# Substitutions in an antibody Fv modelled against the acetolactate synthase small subunit

The target is a bacterial acetolactate synthase small subunit.

Target sequence: MQHTISVLTEDHPGVLSRLAGLVARRGYNVSSLSVGKTDCKGFSRFTLVVEGDDEAVGQIVKQLEKLVETVEVKKLSNSPFVERWMTLVKVKAPLEIRPLVLQTAEVFRSRVVDVGEEALVFESTGDRGKVQAFLEAVRPFGVLEVASSGAVAMGRGGFAESHPDHGHKVPEYITTHGRK

Starting Fv, with heavy (HC) and light (LC) chains each numbered sequentially: VH: EVQLQESGPSLVKPSQTLSLTCSVTGDTDTDPYWSWIRKFPGNKLEYMGYIDEDGDTDYHPSLKSRISITRDTSKNQYYLQLNSVTTEDTATYYCASTLLFVWGAGTTVTVSS VL: DIVLTQSPATLSVTPGDSVSLSCRASQSISKLFHWYQQKSHESPRLLIKYVKRLMSGIPSRFSGSGSGTDFTLSINSVETEDFGMYFCQQAFTNLQTFGGGTKLEIK

Predicted complex (target, then binder):
Amino acid sequence: MQHTISVLTEDHPGVLSRLAGLVARRGYNVSSLSVGKTDCKGFSRFTLVVEGDDEAVGQIVKQLEKLVETVEVKKLSNSPFVERWMTLVKVKAPLEIRPLVLQTAEVFRSRVVDVGEEALVFESTGDRGKVQAFLEAVRPFGVLEVASSGAVAMGRGGFAESHPDHGHKVPEYITTHGRK
Amino acid sequence: EVQLQESGPSLVKPSQTLSLTCSVTGDTDTDPYWSWIRKFPGNKLEYMGYIDEDGDTDYHPSLKSRISITRDTSKNQYYLQLNSVTTEDTATYYCASTLLFVWGAGTTVTVSS
Amino acid sequence: DIVLTQSPATLSVTPGDSVSLSCRASQSISKLFHWYQQKSHESPRLLIKYVKRLMSGIPSRFSGSGSGTDFTLSINSVETEDFGMYFCQQAFTNLQTFGGGTKLEIK
Repeated sequence: MQHTISVLTEDHPGVLSRLAGLVARRGYNVSSLSVGKTDCKGFSRFTLVVEGDDEAVGQIVKQLEKLVETVEVKKLSNSPFVERWMTLVKVKAPLEIRPLVLQTAEVFRSRVVDVGEEALVFESTGDRGKVQAFLEAVRPFGVLEVASSGAVAMGRGGFAESHPDHGHKVPEYITTHGRK
Repeated sequence: EVQLQESGPSLVKPSQTLSLTCSVTGDTDTDPYWSWIRKFPGNKLEYMGYIDEDGDTDYHPSLKSRISITRDTSKNQYYLQLNSVTTEDTATYYCASTLLFVWGAGTTVTVSS
Repeated sequence: DIVLTQSPATLSVTPGDSVSLSCRASQSISKLFHWYQQKSHESPRLLIKYVKRLMSGIPSRFSGSGSGTDFTLSINSVETEDFGMYFCQQAFTNLQTFGGGTKLEIK
């Protein structure tokens, strides 16, 4: 069972090394790892896709939360989320079959990003199912090379807005002097 | 560990330019940006702005017309320039590391005739 | 602009009392929220980052709680060394903001 985990971290040299060391030392089956800076300066976000049962994933989450640089760990796969993979696929496409390769790619709305003498490179961006379906569709022509970004993911849903505390009473700030 | 120290004049006359230097020592390779903060006599803190490793800056809206933050990365120094000061700019000025987790000792600047 | 409202402005206590300091944000800031202590003639000192993560060297009598918009700093059994100013801070925006501070004072 695959689980997608989002980890927000401080953006320090060595964070990637410590995260990778954690994963490697524990022998987790990680099928995807990506990282990039966020819109907030000083922070980065990792997206991990891990294969395992709920117990193994729970342990990974706990270990990631213990890293000094970790701000937040979210297990996205337990609720609705958005996931995207960007994949480059080099496909054998000599002139005699090139129109057919292009027609096939058009069905999946994959973009031509390079035209070679006997090959085309396509970009396919979408969820894992779309990218896999495109890859299977072009496989009969000959897939020469595949390069993927890995998953980038976030939870679905709206922004939770704060509400002013209308009529808020002054809270009790002091617990009674004596302990008891 | 990063250490920060502010330096500059303790007294500046109204309408002059306040210029402060933040000198940074220690493990500076890890910090993507640096900030200036000031504390007014009434104990109110104001985040003045920052400069990042790319040299990009952003400033508190009330200061944008008068403030400049610059750097000299070869000296590990960061500079605050505040033009046309008034007595309301009297404060203790601090520089701070990324995310404001490490602060300098602060330097008190009085603006008066 | 994210406004942080601290209450009370001043809290007078006897050593041994337990206290709670409040900070309220004008919008949700997730976990990008910190508490600082500043004693007279010192620079601010980070006590707690990301709502509840206690910094190394800070006594365990300090704790943080809250989420979204409402945050609390708790001091269990105040000691004489705890008197001073306490500030909350949001780091949700690149131009960060601070609360107005709470002065913790003896009696």

All structures and changes in binding are computational predictions, not measurements.

(1) HC Thr30Glu + LC Tyr50Leu is predicted to bind far worse than the starting design, the initial reference. There, HC Thr30 in CDR-H1 rests against target Pro13, while LC Tyr50 in CDR-L2 hydrogen-bonds to target Glu10 and lies against Glu10, Phe43 and Val71. Leucine offers neither hydroxyl nor ring, but the variant cannot be placed reliably, and the two effects cannot be separated.

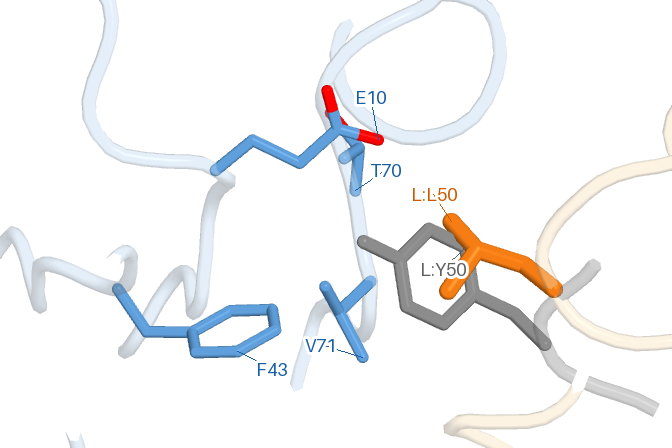
LC Tyr50Leu with target Glu10, Phe43, Thr70 and Val71, showing the old side chain in gray, the new in orange and target residues in blue. In every panel, a dashed line is a polar contact in that particular model; a bond that most other predictions lack is treated as absent in the text.

(2) The binding prediction for LC Tyr50Val is a large loss, and the docking is again uncertain. This substitution isolates the tyrosine, whose value probably lies in pairing a hydrogen bond to target Glu10 with a broad surface for Phe43 and Val71.

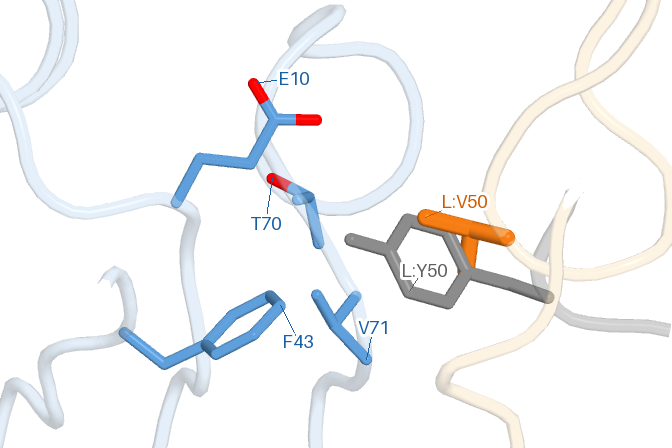
LC Tyr50Val with target Glu10, Phe43, Thr70 and Val71.

(3) HC Tyr50Trp + HC Leu99Lys is expected to lower affinity sharply. In the reference, HC Tyr50 in CDR-H2 lies along target Lys41, and HC Leu99 in CDR-H3 meets target Glu10 and Phe43. A larger ring or a partly buried charge could be responsible, but no dependable complex emerges to distinguish them.

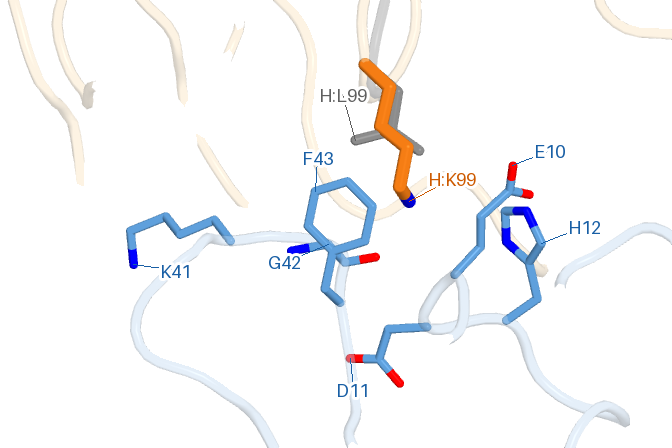
HC Leu99Lys, laid onto the reference pose, with target Glu10, Lys41, Gly42 and Phe43.

(4) The HC Leu99Ile + HC Phe101Trp variant looks, in the model, like a worse binder than the reference. Isoleucine moves the branch point of the side chain touching target Glu10 and Phe43, and tryptophan enlarges a CDR-H3 ring that only grazes Glu10. Either might fit poorly, although the new contacts cannot be established.

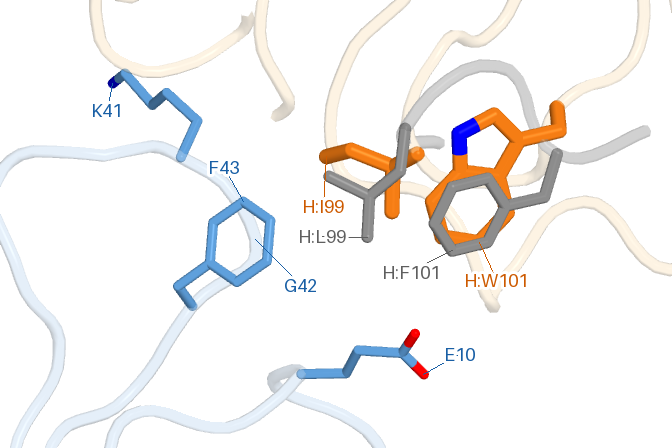
HC Leu99Ile + HC Phe101Trp with target Glu10, Lys41, Gly42 and Phe43.

(5) With LC Ala91Leu, the binder is predicted to bind more avidly. The CDR-L3 alanine makes no stable contact, whereas leucine just reaches target Cys40 and Phe43. Elsewhere, LC Gln27 settles against target Phe159 and LC Ser30 gains a hydrogen bond to target Glu72, so the added bulk may also help seat CDR-L1. This design becomes the reference.

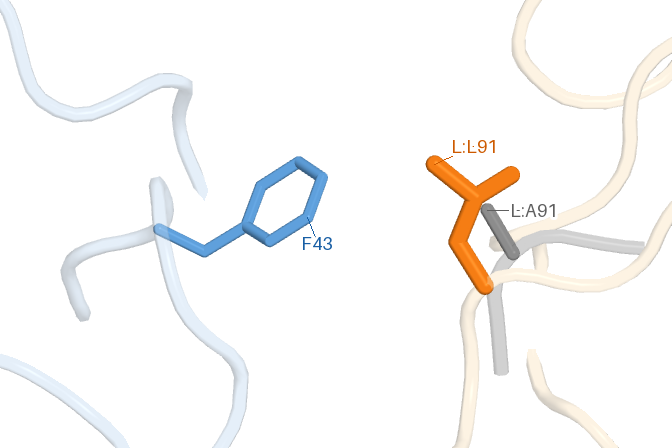
LC Ala91Leu with target Phe43.

(6) With LC Gln27Leu + LC Tyr50Leu in place, the modelled binder appears to underperform the reference by a wide margin. The substitutions replace the glutamine beside target Phe159 and the tyrosine bonded to target Glu10, and the binding arrangement becomes indeterminate. Given design 2, losing the tyrosine could suffice, so little is learned about LC position 27.

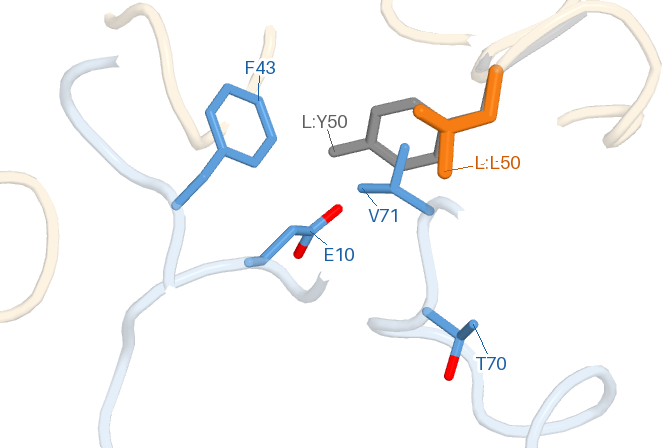
LC Tyr50Leu, laid onto the reference pose, with target Glu10, Phe43, Thr70 and Val71.

(7) For HC Thr30Asn, the prediction is no appreciable difference. Threonine now lies against target His12, and asparagine does likewise. One small polar residue seems to serve as well as the other, and threonine is retained.

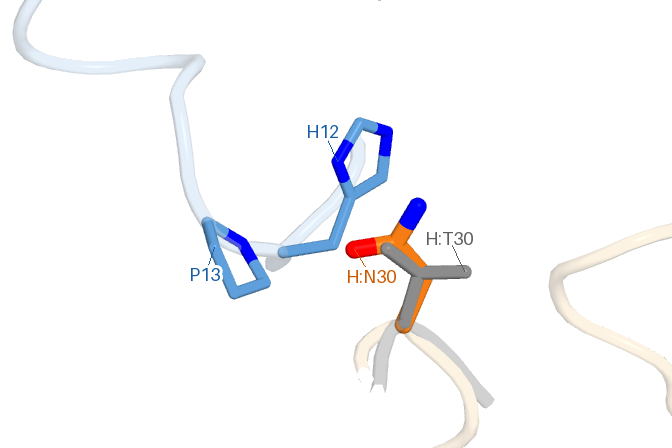
HC Thr30Asn with target His12 and Pro13.

(8) The computed effect of HC Leu99His on binding is a gain. Leucine contacts target Phe43; histidine preserves that contact, extends it to Gly42 and hydrogen-bonds to the Gly42 backbone. LC Arg53 also comes to rest against target Val68. A flat ring with polar nitrogens plausibly suits a site where an aromatic side chain adjoins accessible backbone. This design becomes the reference.

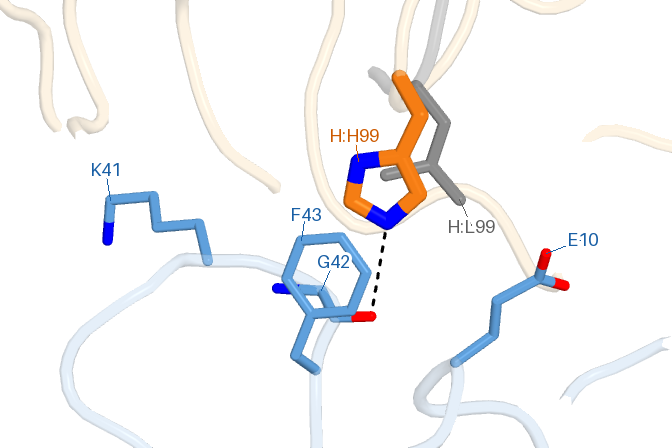
HC Leu99His with target Glu10, Lys41, Gly42 and Phe43.

(9) HC Thr98Ser + LC Leu32Ser is expected to lower affinity. Neither residue at HC position 98 engages the target consistently. LC Leu32 in CDR-L1, however, covers target Leu8, Phe43 and Val71, while serine only brushes Leu8 and Val71. HC Asp52 also loses its packing against target Lys41. Uncovering the hydrophobic patch is the likelier cause, although it is not tested alone.

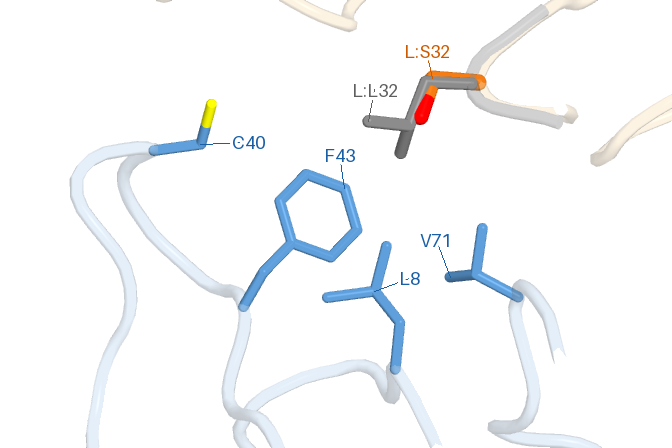
LC Leu32Ser with target Leu8, Cys40, Phe43 and Val71.

(10) The HC Thr30Asn variant, now in the HC His99 background, is computed to be neither a better nor a worse binder than the reference. Asparagine turns a glancing approach to target His12 and Pro13 into firmer contact with His12, without evident benefit. Threonine stays.

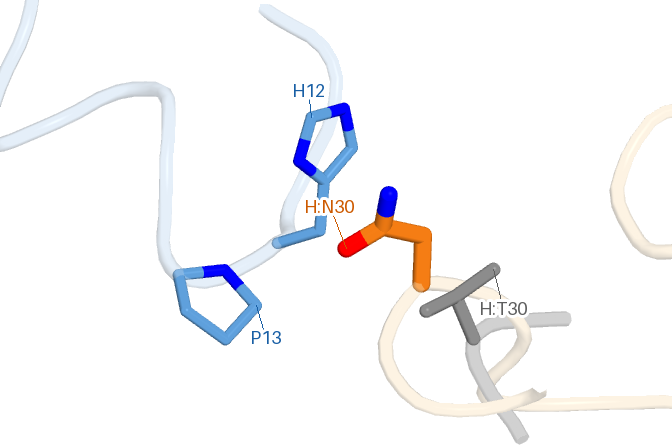
HC Thr30Asn with target His12 and Pro13.

(11) With HC Asp29Ser, the binder is predicted to bind much as before. The CDR-H1 aspartate has no persistent partner, and serine merely skims target Pro13. The charge seems to matter little here, and the reference is unchanged.

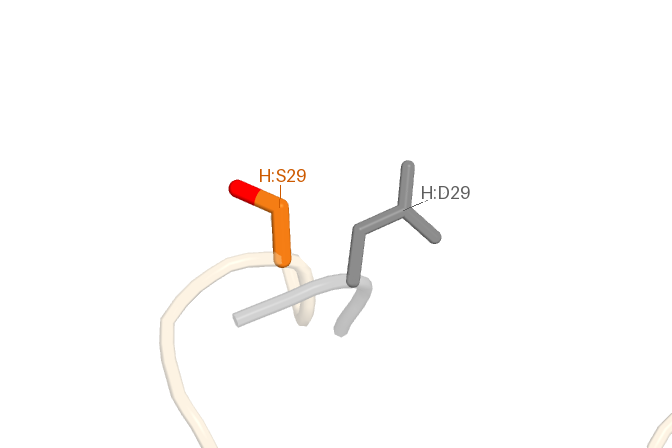
HC Asp29Ser, with no target residue close enough to be drawn.

(12) With HC Pro32Ala + LC Leu91Gly in place, the binder is expected to underperform the reference. Alanine, like the CDR-H1 proline, lightly touches target Gly42, while glycine keeps a faint contact with target Phe43 and none with Cys40. HC Glu53 gains a salt bridge to target Lys37, and the hydrogen bond to the target Val68 backbone passes from LC Lys49 to LC Arg53. However, HC Phe101 loses target Glu10 and LC Leu32 loses target Leu8. The result agrees with design 5 in suggesting a need for bulk at LC position 91, though the proline may also matter.

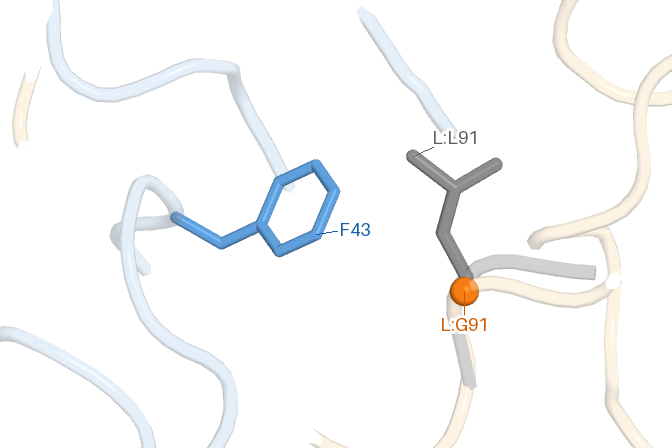
LC Leu91Gly with target Phe43.

(13) For LC Leu32Met + LC Arg53Tyr, the prediction is far weaker binding. Methionine keeps target Phe43 but exchanges Leu8 and Val71 for Cys40. The CDR-L2 arginine hydrogen-bonds to the backbone of target Glu65, Leu67 and Thr70, at and just beyond the end of a helix, whereas tyrosine makes only marginal contact with Glu65, Thr70 and Val71. Backbone carbonyls in such a setting generally favor a cationic donor, so both substitutions plausibly contribute.

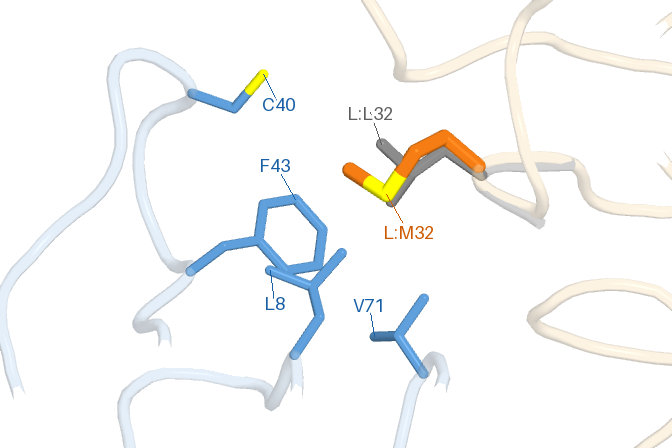
LC Leu32Met with target Leu8, Cys40, Phe43 and Val71.

(14) The binding prediction for HC Pro32Asn + LC Arg53Lys is a gain. Where proline only grazes target Gly42, asparagine sits against it and hydrogen-bonds to the backbone of target Asp11. Lysine preserves the bonds to the target Glu65, Leu67 and Thr70 backbone, while giving up arginine's packing against Val68. The new Asp11 bond is an attractive explanation, but neither substitution is isolated. Both are carried into the new reference.

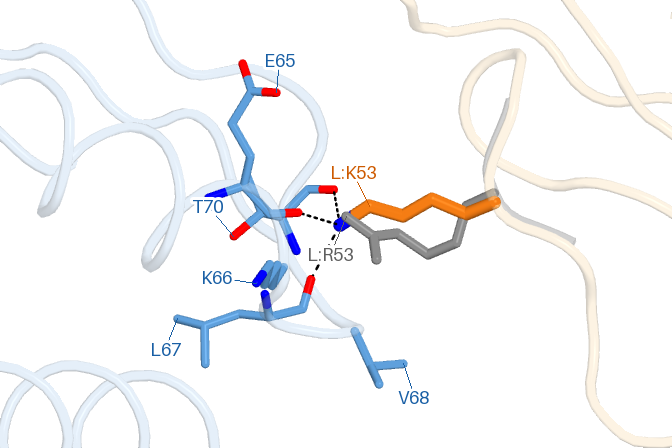
LC Arg53Lys with target Glu65, Lys66, Leu67, Val68 and Thr70.

(15) HC Phe101Trp + LC Ser28Gly is expected to reduce affinity. Phenylalanine now rests against target Glu10, and tryptophan fails to hold that contact. The CDR-L1 serine skims target Phe159 and Ala160, and glycine only Phe159. Nearby, LC Ala25 loses its backbone hydrogen bond to target Ser162, and LC Gln27 leaves Phe159. An oversized ring, a more flexible loop or both could be responsible.

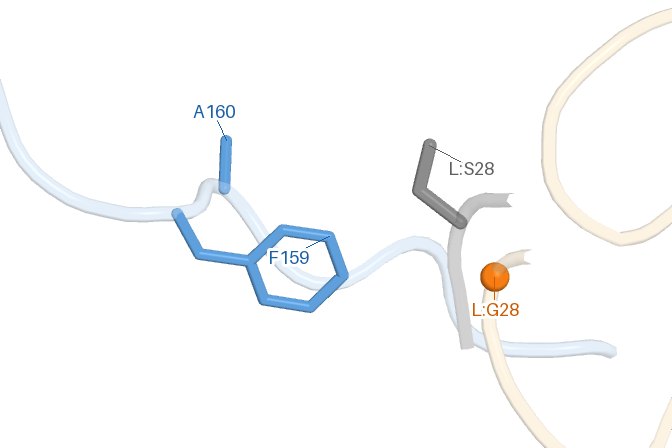
LC Ser28Gly with target Phe159 and Ala160.

(16) The LC Ser30Tyr variant is modelled as a worse binder than the reference. Tyrosine keeps serine's hydrogen bond to target Glu72 and adds packing against it, but the binder shifts. LC Ala25, Gln27 and Leu32 lose their respective contacts with target Ser162, Phe159 and Leu8. The larger side chain apparently gains locally at the expense of the rest of CDR-L1.

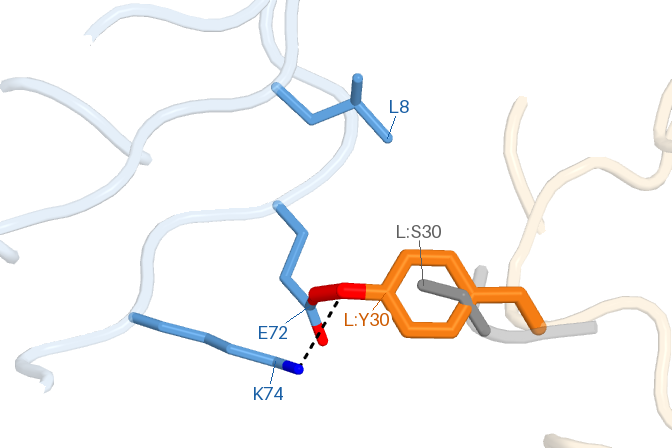
LC Ser30Tyr with target Leu8, Glu72 and Lys74.

(17) With HC Asp29Ser, now alongside HC Asn32, the binder is expected to bind essentially as before. Both side chains sit at the fringe of target His12 and Pro13, consistent with a peripheral position. Aspartate is retained.

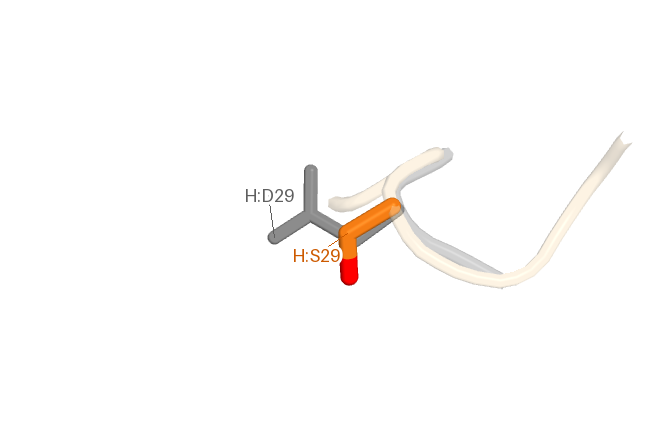
HC Asp29Ser, with no target residue near enough to be shown.

The best design overall is design 14, which carries HC Pro32Asn + HC Leu99His + LC Arg53Lys + LC Ala91Leu. It is predicted to bind far better than the starting Fv, through a confidently modelled interface.

Final sequence: VH: EVQLQESGPSLVKPSQTLSLTCSVTGDTDTDNYWSWIRKFPGNKLEYMGYIDEDGDTDYHPSLKSRISITRDTSKNQYYLQLNSVTTEDTATYYCASTHLFVWGAGTTVTVSS VL: DIVLTQSPATLSVTPGDSVSLSCRASQSISKLFHWYQQKSHESPRLLIKYVKKLMSGIPSRFSGSGSGTDFTLSINSVETEDFGMYFCQQLFTNLQTFGGGTKLEIK

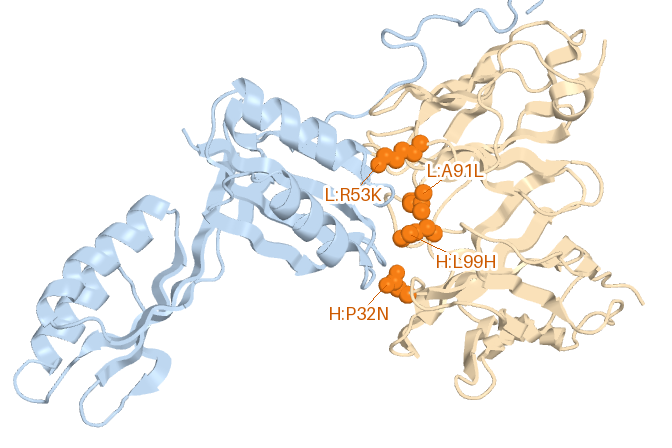
The final complex, with the target in pale blue, the binder in pale orange and side chains that differ from the start as orange spheres.

The predictions favor a binder that covers target Leu8, Phe43 and Val71 while satisfying the polar groups around them. The clearest preference is for LC Tyr50, which combines ring packing with a hydrogen bond to target Glu10, itself salt-bridged to LC Lys49. Leucines at LC 32 and 91 complete the hydrophobic cover. Accessible target backbone appears to reward hydrogen-bonding side chains: histidine at HC 99 for Gly42 and, less certainly, asparagine at HC 32 for Asp11 and lysine or arginine at LC 53 for Glu65, Leu67 and Thr70.

The final model also holds target Lys41 with HC Tyr33, Tyr50 and Asp52 and LC Asn94, and lays the LC framework along target Tyr173 to Thr175, although no design tests these contacts in isolation. A small polar residue is favored at LC 30, facing target Glu72, while HC 29 tolerates serine and HC 30 asparagine.

The predictions argue against aliphatic replacements for LC Tyr50 and a bulky ring at LC 30. On the weaker evidence of paired substitutions, they also disfavor serine or methionine at LC 32, glycine at LC 28 or 91, tyrosine at LC 53, lysine or isoleucine at HC 99, and tryptophan at HC 50 or 101.